Scientist: The target is the putative HNH nuclease YajD: MLMKLCNYPGCTEWIPKSDKYCHKHKQPARKTYKNDKFYNSSAWRKLQRYHMAKQPYCVECMKQGIVRRGEIVDHIKEINDGGEKLADSNLQTLCRVCHNRKTALERRKRALNNG

The starting minibinder is: GLEHMSLLELIRRLNAIILYVAEVVARKRGPGASIPKPIVEDIWEVKKILSKNIEEAVRLGLKLDEYRPPEEDKKAIEKLFNRILARAEEIANQ

Co-folded model of the target and the binder:
């Protein structure tokens, strides 16, 4: 097996050439791979299309009476938090702004719960 | 009447109604004006009925244009559509 030094500046750990970093400097796993099989499934794609047909507008903007095109179909309760994977009632369509706001809020909630 | 409509046709009609309401509100109250809350609430009630029917269509392996909702669901949607449209016409005539 071909070996090299870890790419982290100053690190002396020998690692396989196919890796970039040693275990101390390993990049966090990509978030999306945890549920990649589900998100690539035909059942999810069909449900996502049907939900977008039903709700082509951002649901958060609609609560404020504003009609704005939706861009992302998202779970209301995340699968990792026990949300139903294939229930249309657990889906929502969001514009980019509202989706980014939701993601930022969830990150802040997790940080507070860990602190 | 809605008695012969597929799930797809009901969805399309809801979205046409939403655009009509948005246009009426924008023309009478200005661009960017919000749809009144009672109308938003009735739209939401229609969407809950449609969500139930989408889940049933998926369970049966049917496309949206192949699935026909139960008559009680279509009647509930028709009542909500009529109320939404009546309120939009009130705004249009202001």
């Amino acid at each position: 097996m071909l070996m090299k030094l870890c790419n982290y500046p100053g690190c002396t750990e020998w690692i396989p050439k196919s890796d970039k970093y040693c275990h101390k400097h390993k990049q966090p796993a990509r978030k999306t791979y945890k549920n990649d099989k589900f998100y690539n499934s035909s059942a999810w794609r069909k449900l996502q299309r049907y939900h977008m047909a039903k709700q082509p507008y951002c649901v958060e903007c609609m609560k404020q009476g504003i009609v704005r095109r939706g861009e992302i179909v998202d779970h209301i309760k995340e699968i990792n938090d026990g949300g139903e994977k294939l229930a249309d009632s657990n889906l929502q369509t969001l514009c980019r702004v509202c989706h980014n706001r939701k993601t930022a809020l969830e990150r802040r909630k997790r940080a507070l719960n860990n602190g | 009447g809605l008695e012969h409509m597929s799930l797809l046709e009901l969805i399309r009609r809801l979205n046409a109604i939403i655009l009509y309401v948005a246009e009426v509100v924008a023309r009478k109250r200005g661009p960017g004006a919000s749809i009144p809350k009672p109308i938003v609430e009735d739209i939401w009630e229609v969407k809950k009925i449609l969500s139930k029917n989408i889940e049933e269509a998926v369970r049966l392996g049917l496309k949206l244009d192949e699935y026909r909702p139960p008559e009680e669901d279509k009647k509930a949607i028709e009542k909500l559509f009529n109320r939404i449209l009546a309120r939009a016409e009130e705004i249009a005539n202001q």

All structures and binding outcomes here come from computation rather than measurement.

What happens with binder Lys63 to Arg?

Colleague: Predicted binding is essentially unchanged, so the starting design remains the template, the best design so far, on which each edit is made. Both long, positive side chains only graze target Tyr50 from this loop position.

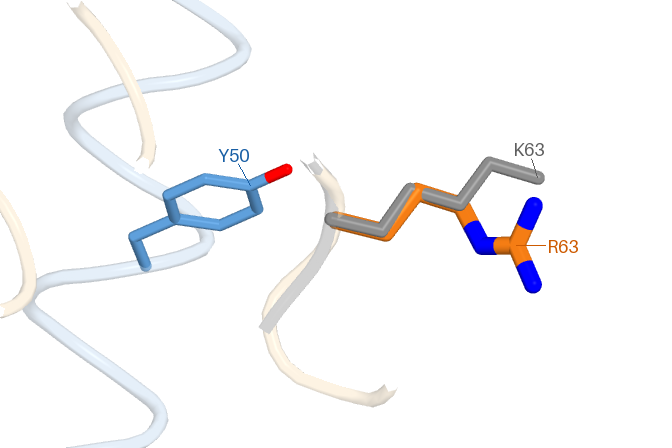
Binder Lys63 to Arg beside target Tyr50, with the old side chain gray, the new one orange and target residues blue. Each close-up shows one of several predicted models, with close polar atoms joined by dashes; the text counts only contacts that most of the models share.

Scientist: And binder Ser34 to Arg?

Colleague: That variant ranks higher and becomes the template. The loop serine rests against target Gly65. Arginine keeps that contact, reaches target Gln64 and Ile66, and hydrogen-bonds to the Gln64 backbone. Its longer reach probably explains the gain.

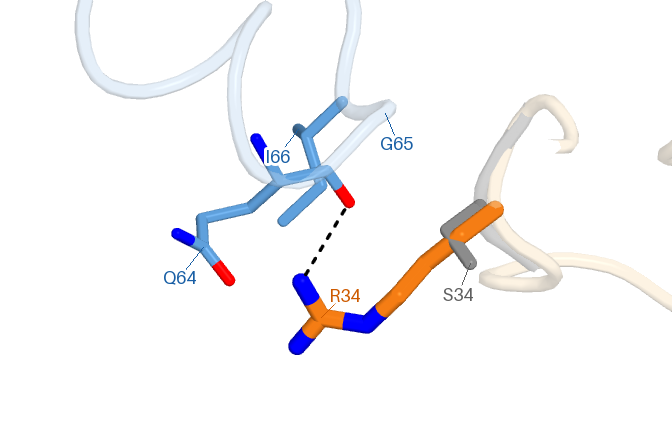
Binder Ser34 to Arg, with target Gln64, Gly65 and Ile66.

Scientist: What about Leu19 to Phe, in the binder's first helix?

Colleague: Predicted binding is reduced. Leucine lies against target Tyr57, whereas the phenylalanine variant has no reliable placement on the target. A rigid ring may fit here less well than a branched aliphatic chain.

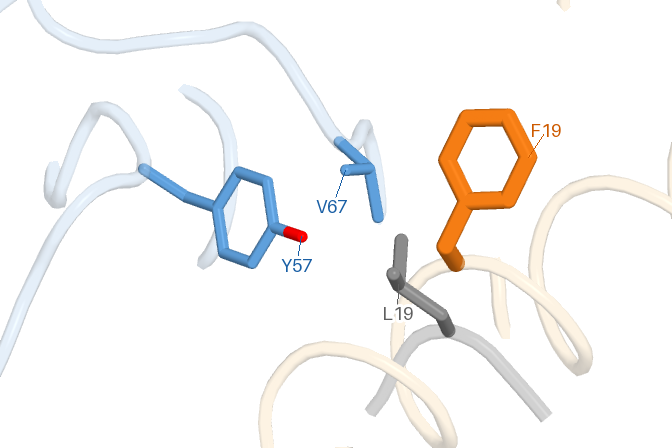
Binder Leu19 to Phe, with target Tyr57 and Val67.

Scientist: And its neighbor, Ile18 to Phe?

Colleague: It comes out behind in the prediction. Isoleucine also meets target Tyr57. With phenylalanine the binding arrangement is uncertain, so crowding by the ring is only a possible explanation.

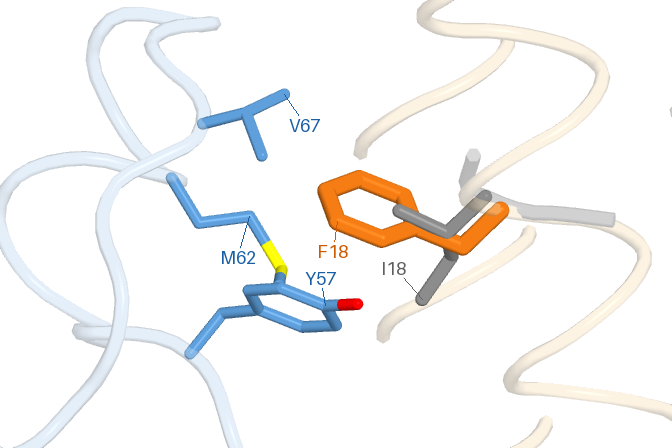
Binder Ile18 to Phe, with target Tyr57, Met62 and Val67.

Scientist: How does Ser51 to Tyr fare, in the binder's second helix?

Colleague: It ranks far lower. Serine sits against target Asp88, hydrogen-bonding to it and to the backbone of target Ser89. The tyrosine variant cannot be placed with confidence. It still offers a hydroxyl, but on a ring probably too large for this polar spot.

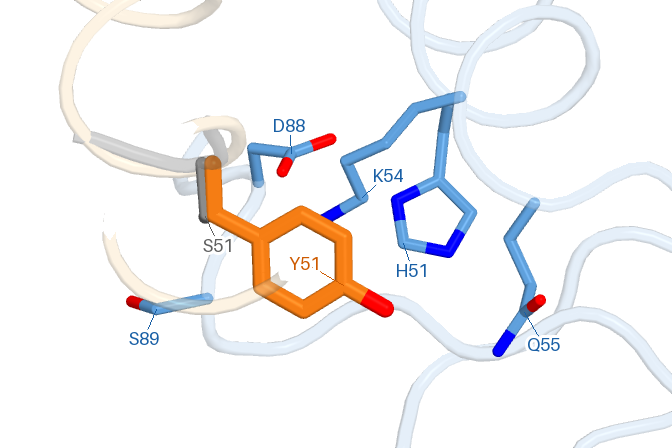
Binder Ser51 to Tyr, laid onto the template's pose, with target Lys54, Asp88 and Ser89 among the residues drawn.

Scientist: What does binder Arg34 to Asn do?

Colleague: It reduces predicted binding, so arginine stays. Arginine spans the target loop from Gln64 to Ile66. Asparagine may be too short to do the same, though its modelled complex is too uncertain to tell.

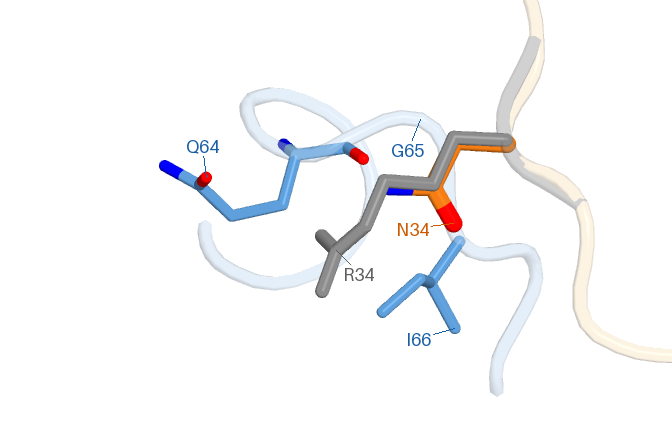
Binder Arg34 to Asn, laid onto the template's pose, with target Gln64, Gly65 and Ile66.

Scientist: And Val40 to Glu, in the binder's second helix?

Colleague: That falls far behind in the prediction. Valine only brushes target Met62, Lys63 and Gly65, and glutamate yields no dependable arrangement. A charge may be costly beside the methionine, but such light contacts do not explain so large a drop.

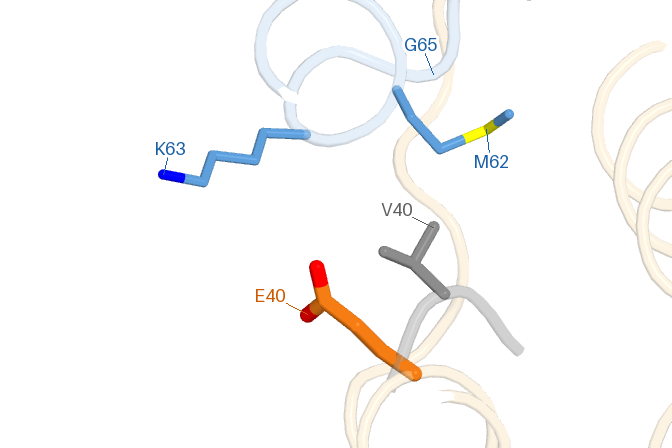
Binder Val40 to Glu, with target Met62, Lys63 and Gly65.

Scientist: What about Lys37 to Asp, on the same helix?

Colleague: The variant ranks lower. Neither residue touches the target consistently, but binder Arg34 loses its contact with target Ile66, and binder Lys47 its packing against target Gln55. The charge reversal may therefore act indirectly.

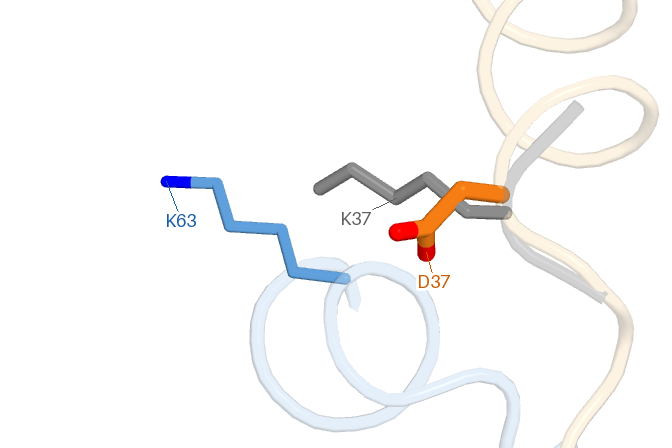
Binder Lys37 to Asp, with target Lys63.

Scientist: And Asn15 to Leu, in the binder's first helix?

Colleague: Predicted binding is greatly reduced. Asparagine hydrogen-bonds to the backbone of target Ala53 and leans on target Pro56. The leucine variant's placement is unclear. Its side chain is similar in size but cannot form that bond, which suggests the amide matters.

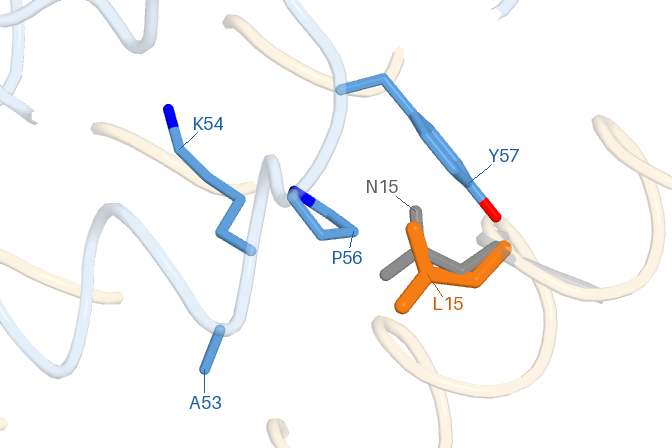
Binder Asn15 to Leu, with target Ala53, Lys54, Pro56 and Tyr57.

Scientist: How does Val58 to Leu fare, in the binder's second helix?

Colleague: It comes out far ahead in the prediction and joins Arg34 in the template. Valine reaches only target Tyr50, while leucine also meets target Lys46 and Leu47. The extra carbon probably lets it cover more nonpolar surface along that target helix.

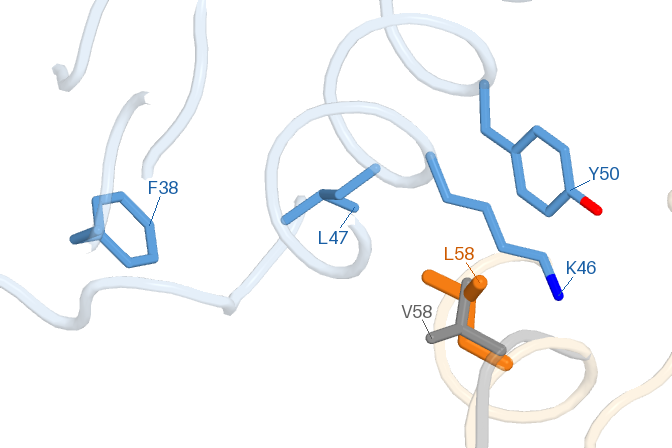
Binder Val58 to Leu, with target Phe38, Lys46, Leu47 and Tyr50.

Scientist: What about binder Ser51 to Thr?

Colleague: It ranks far lower. Threonine keeps the hydrogen bond to target Asp88 and adds one to target Lys54, but touches target Ser89 without serine's bond to its backbone. Elsewhere, binder Ala22 gains contact with target Val67, while binder Glu55 loses target Ala87. Together with the tyrosine result, this suggests little tolerance for bulk beyond serine.

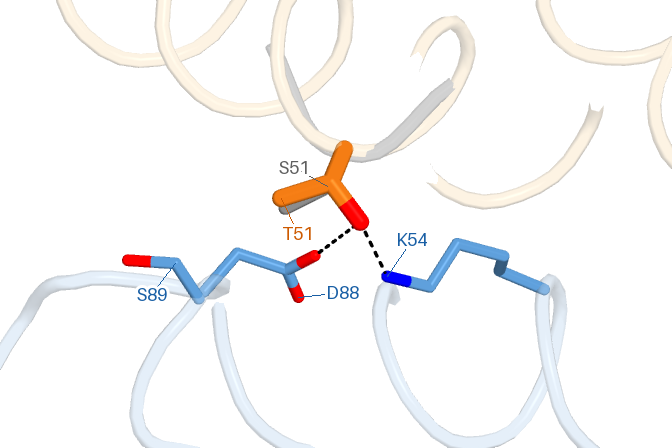
Binder Ser51 to Thr, with target Lys54, Asp88 and Ser89.

Scientist: And binder Leu19 to Glu?

Colleague: Predicted binding is sharply reduced. Glutamate replaces leucine's packing against target Tyr57 with a hydrogen bond, and binder Ile18 picks up target Val67. Those gains apparently cannot repay the lost hydrophobic contact and the cost of drawing a charge out of water.

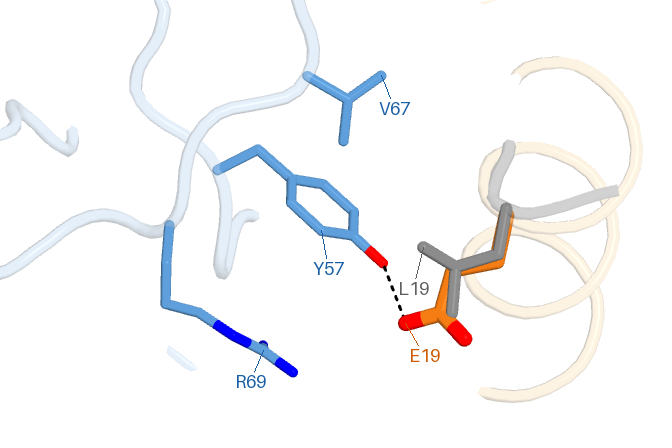
Binder Leu19 to Glu, with target Tyr57, Val67 and Arg69.

Scientist: What does Leu64 to Thr do, in a binder loop?

Colleague: It puts the variant far behind in the prediction. Leucine nestles against target Tyr50, and with threonine no trustworthy complex emerges. A shorter, more polar side chain probably covers the ring poorly.

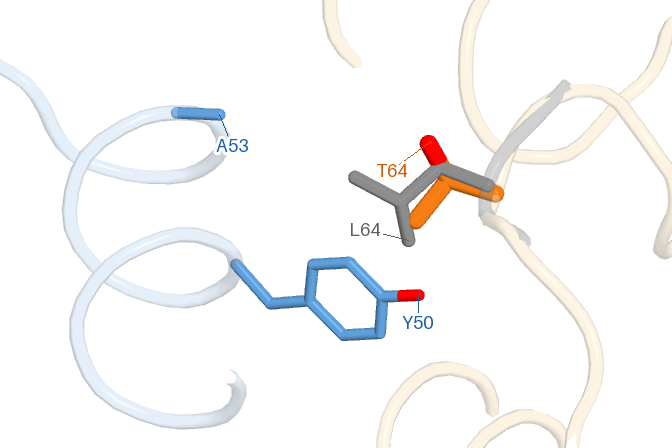
Binder Leu64 to Thr, with target Tyr50 and Ala53.

Scientist: And next to it, Lys63 to Tyr?

Colleague: That ranks much lower. Lysine skims target Tyr50, whereas tyrosine settles against target Lys46, and binder Glu55 gains a hydrogen bond to target Ser89. These contacts do not explain the loss.

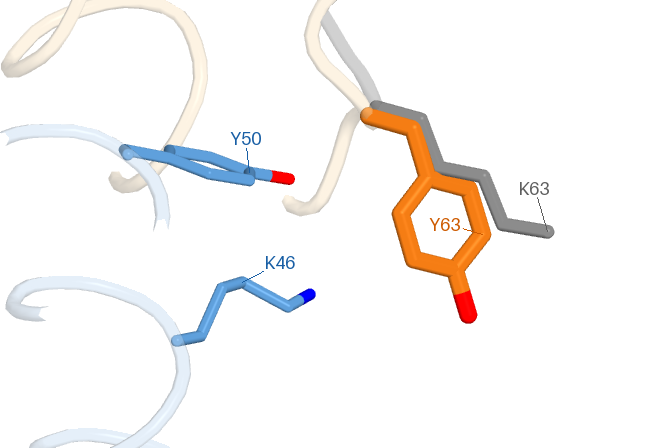
Binder Lys63 to Tyr, with target Lys46 and Tyr50.

Scientist: How about binder Arg34 to His?

Colleague: Predicted binding is greatly reduced. Histidine retains the hydrogen bond to the target's Gln64 backbone and the contacts with target Gly65 and Ile66. In this template, however, arginine also lies along Gln64 and bonds to its side chain. As with serine and asparagine, shorter reach is a plausible cause.

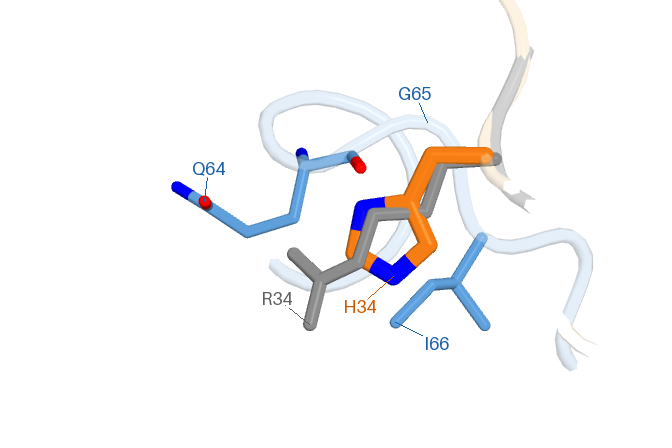
Binder Arg34 to His, with target Gln64, Gly65 and Ile66.

Scientist: And Ile11 to Gln, in the binder's first helix?

Colleague: It comes out far behind in the prediction. Isoleucine presses against target Lys54, whose long hydrocarbon stem can serve as a nonpolar surface. Polar glutamine may suit that less well, although this variant's position on the target is uncertain.

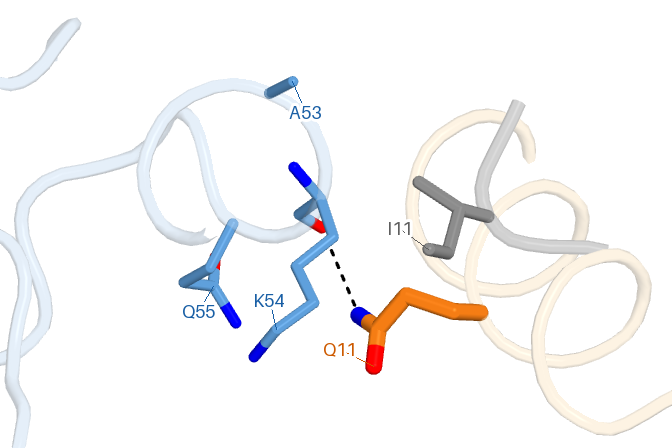
Binder Ile11 to Gln, with target Ala53, Lys54 and Gln55.

Scientist: What about Lys47 to Gln, in the binder's second helix?

Colleague: Predicted binding is greatly improved, and this variant becomes the template. Lysine makes only glancing contact with target Lys54 and Gln55, while glutamine rests against Gln55 and hydrogen-bonds to it. Amides pair well, and removing a positive charge near target Lys54 may also help.

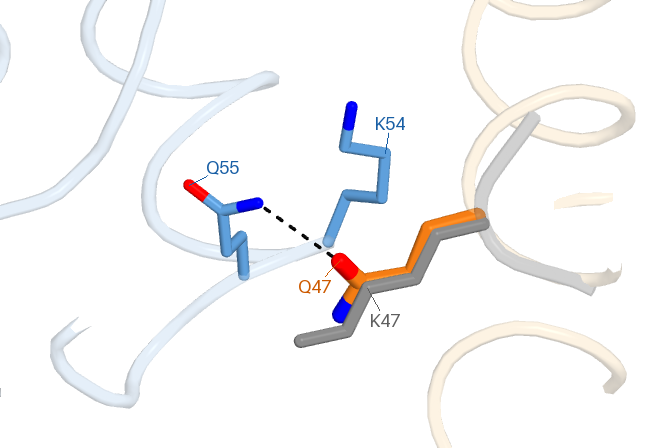
Binder Lys47 to Gln, with target Lys54 and Gln55.

Scientist: Which design ranks highest overall?

Colleague: The one carrying Ser34 to Arg, Val58 to Leu and Lys47 to Gln, which is far ahead of the start in the prediction and has a confidently modelled interface.

Its sequence is: GLEHMSLLELIRRLNAIILYVAEVVARKRGPGARIPKPIVEDIWEVQKILSKNIEEALRLGLKLDEYRPPEEDKKAIEKLFNRILARAEEIANQ

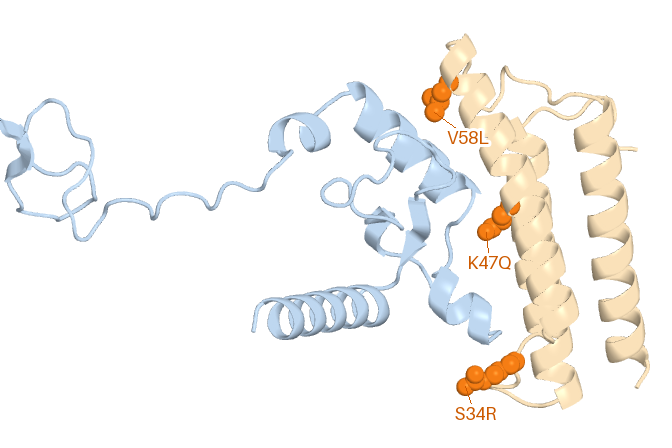
The final complex, with the target pale blue, the binder pale orange and the side chains that differ from the start as orange spheres.

Scientist: So what does this target want from a binder?

Colleague: The predictions favor aliphatic side chains around the target's tyrosines: binder Leu58 and Leu64 at Tyr50, and binder Ile18 and Leu19 at Tyr57. Binder Ile11 plays a similar part at target Lys54.

They also favor polar groups of matching reach: a long arginine at binder position 34 for the target's Gln64 to Ile66 stretch, glutamine at 47 for target Gln55, asparagine at 15 for the target's Ala53 backbone, and a small serine at 51 for target Asp88. Binder Ile35, Trp44, Leu50, Ile54 and Glu55 contribute to the modelled interface too, but no variant tests them.

On the binder, the predictions disfavor phenylalanine at 18 or 19, extra bulk at 51, acidic residues at 19, 37 or 40, polar replacements at 11 or 64, leucine at 15 and shorter side chains at 34. Position 63 accepts lysine or arginine, but tyrosine fares poorly. An added contact or hydrogen bond alone does not ensure better predicted binding.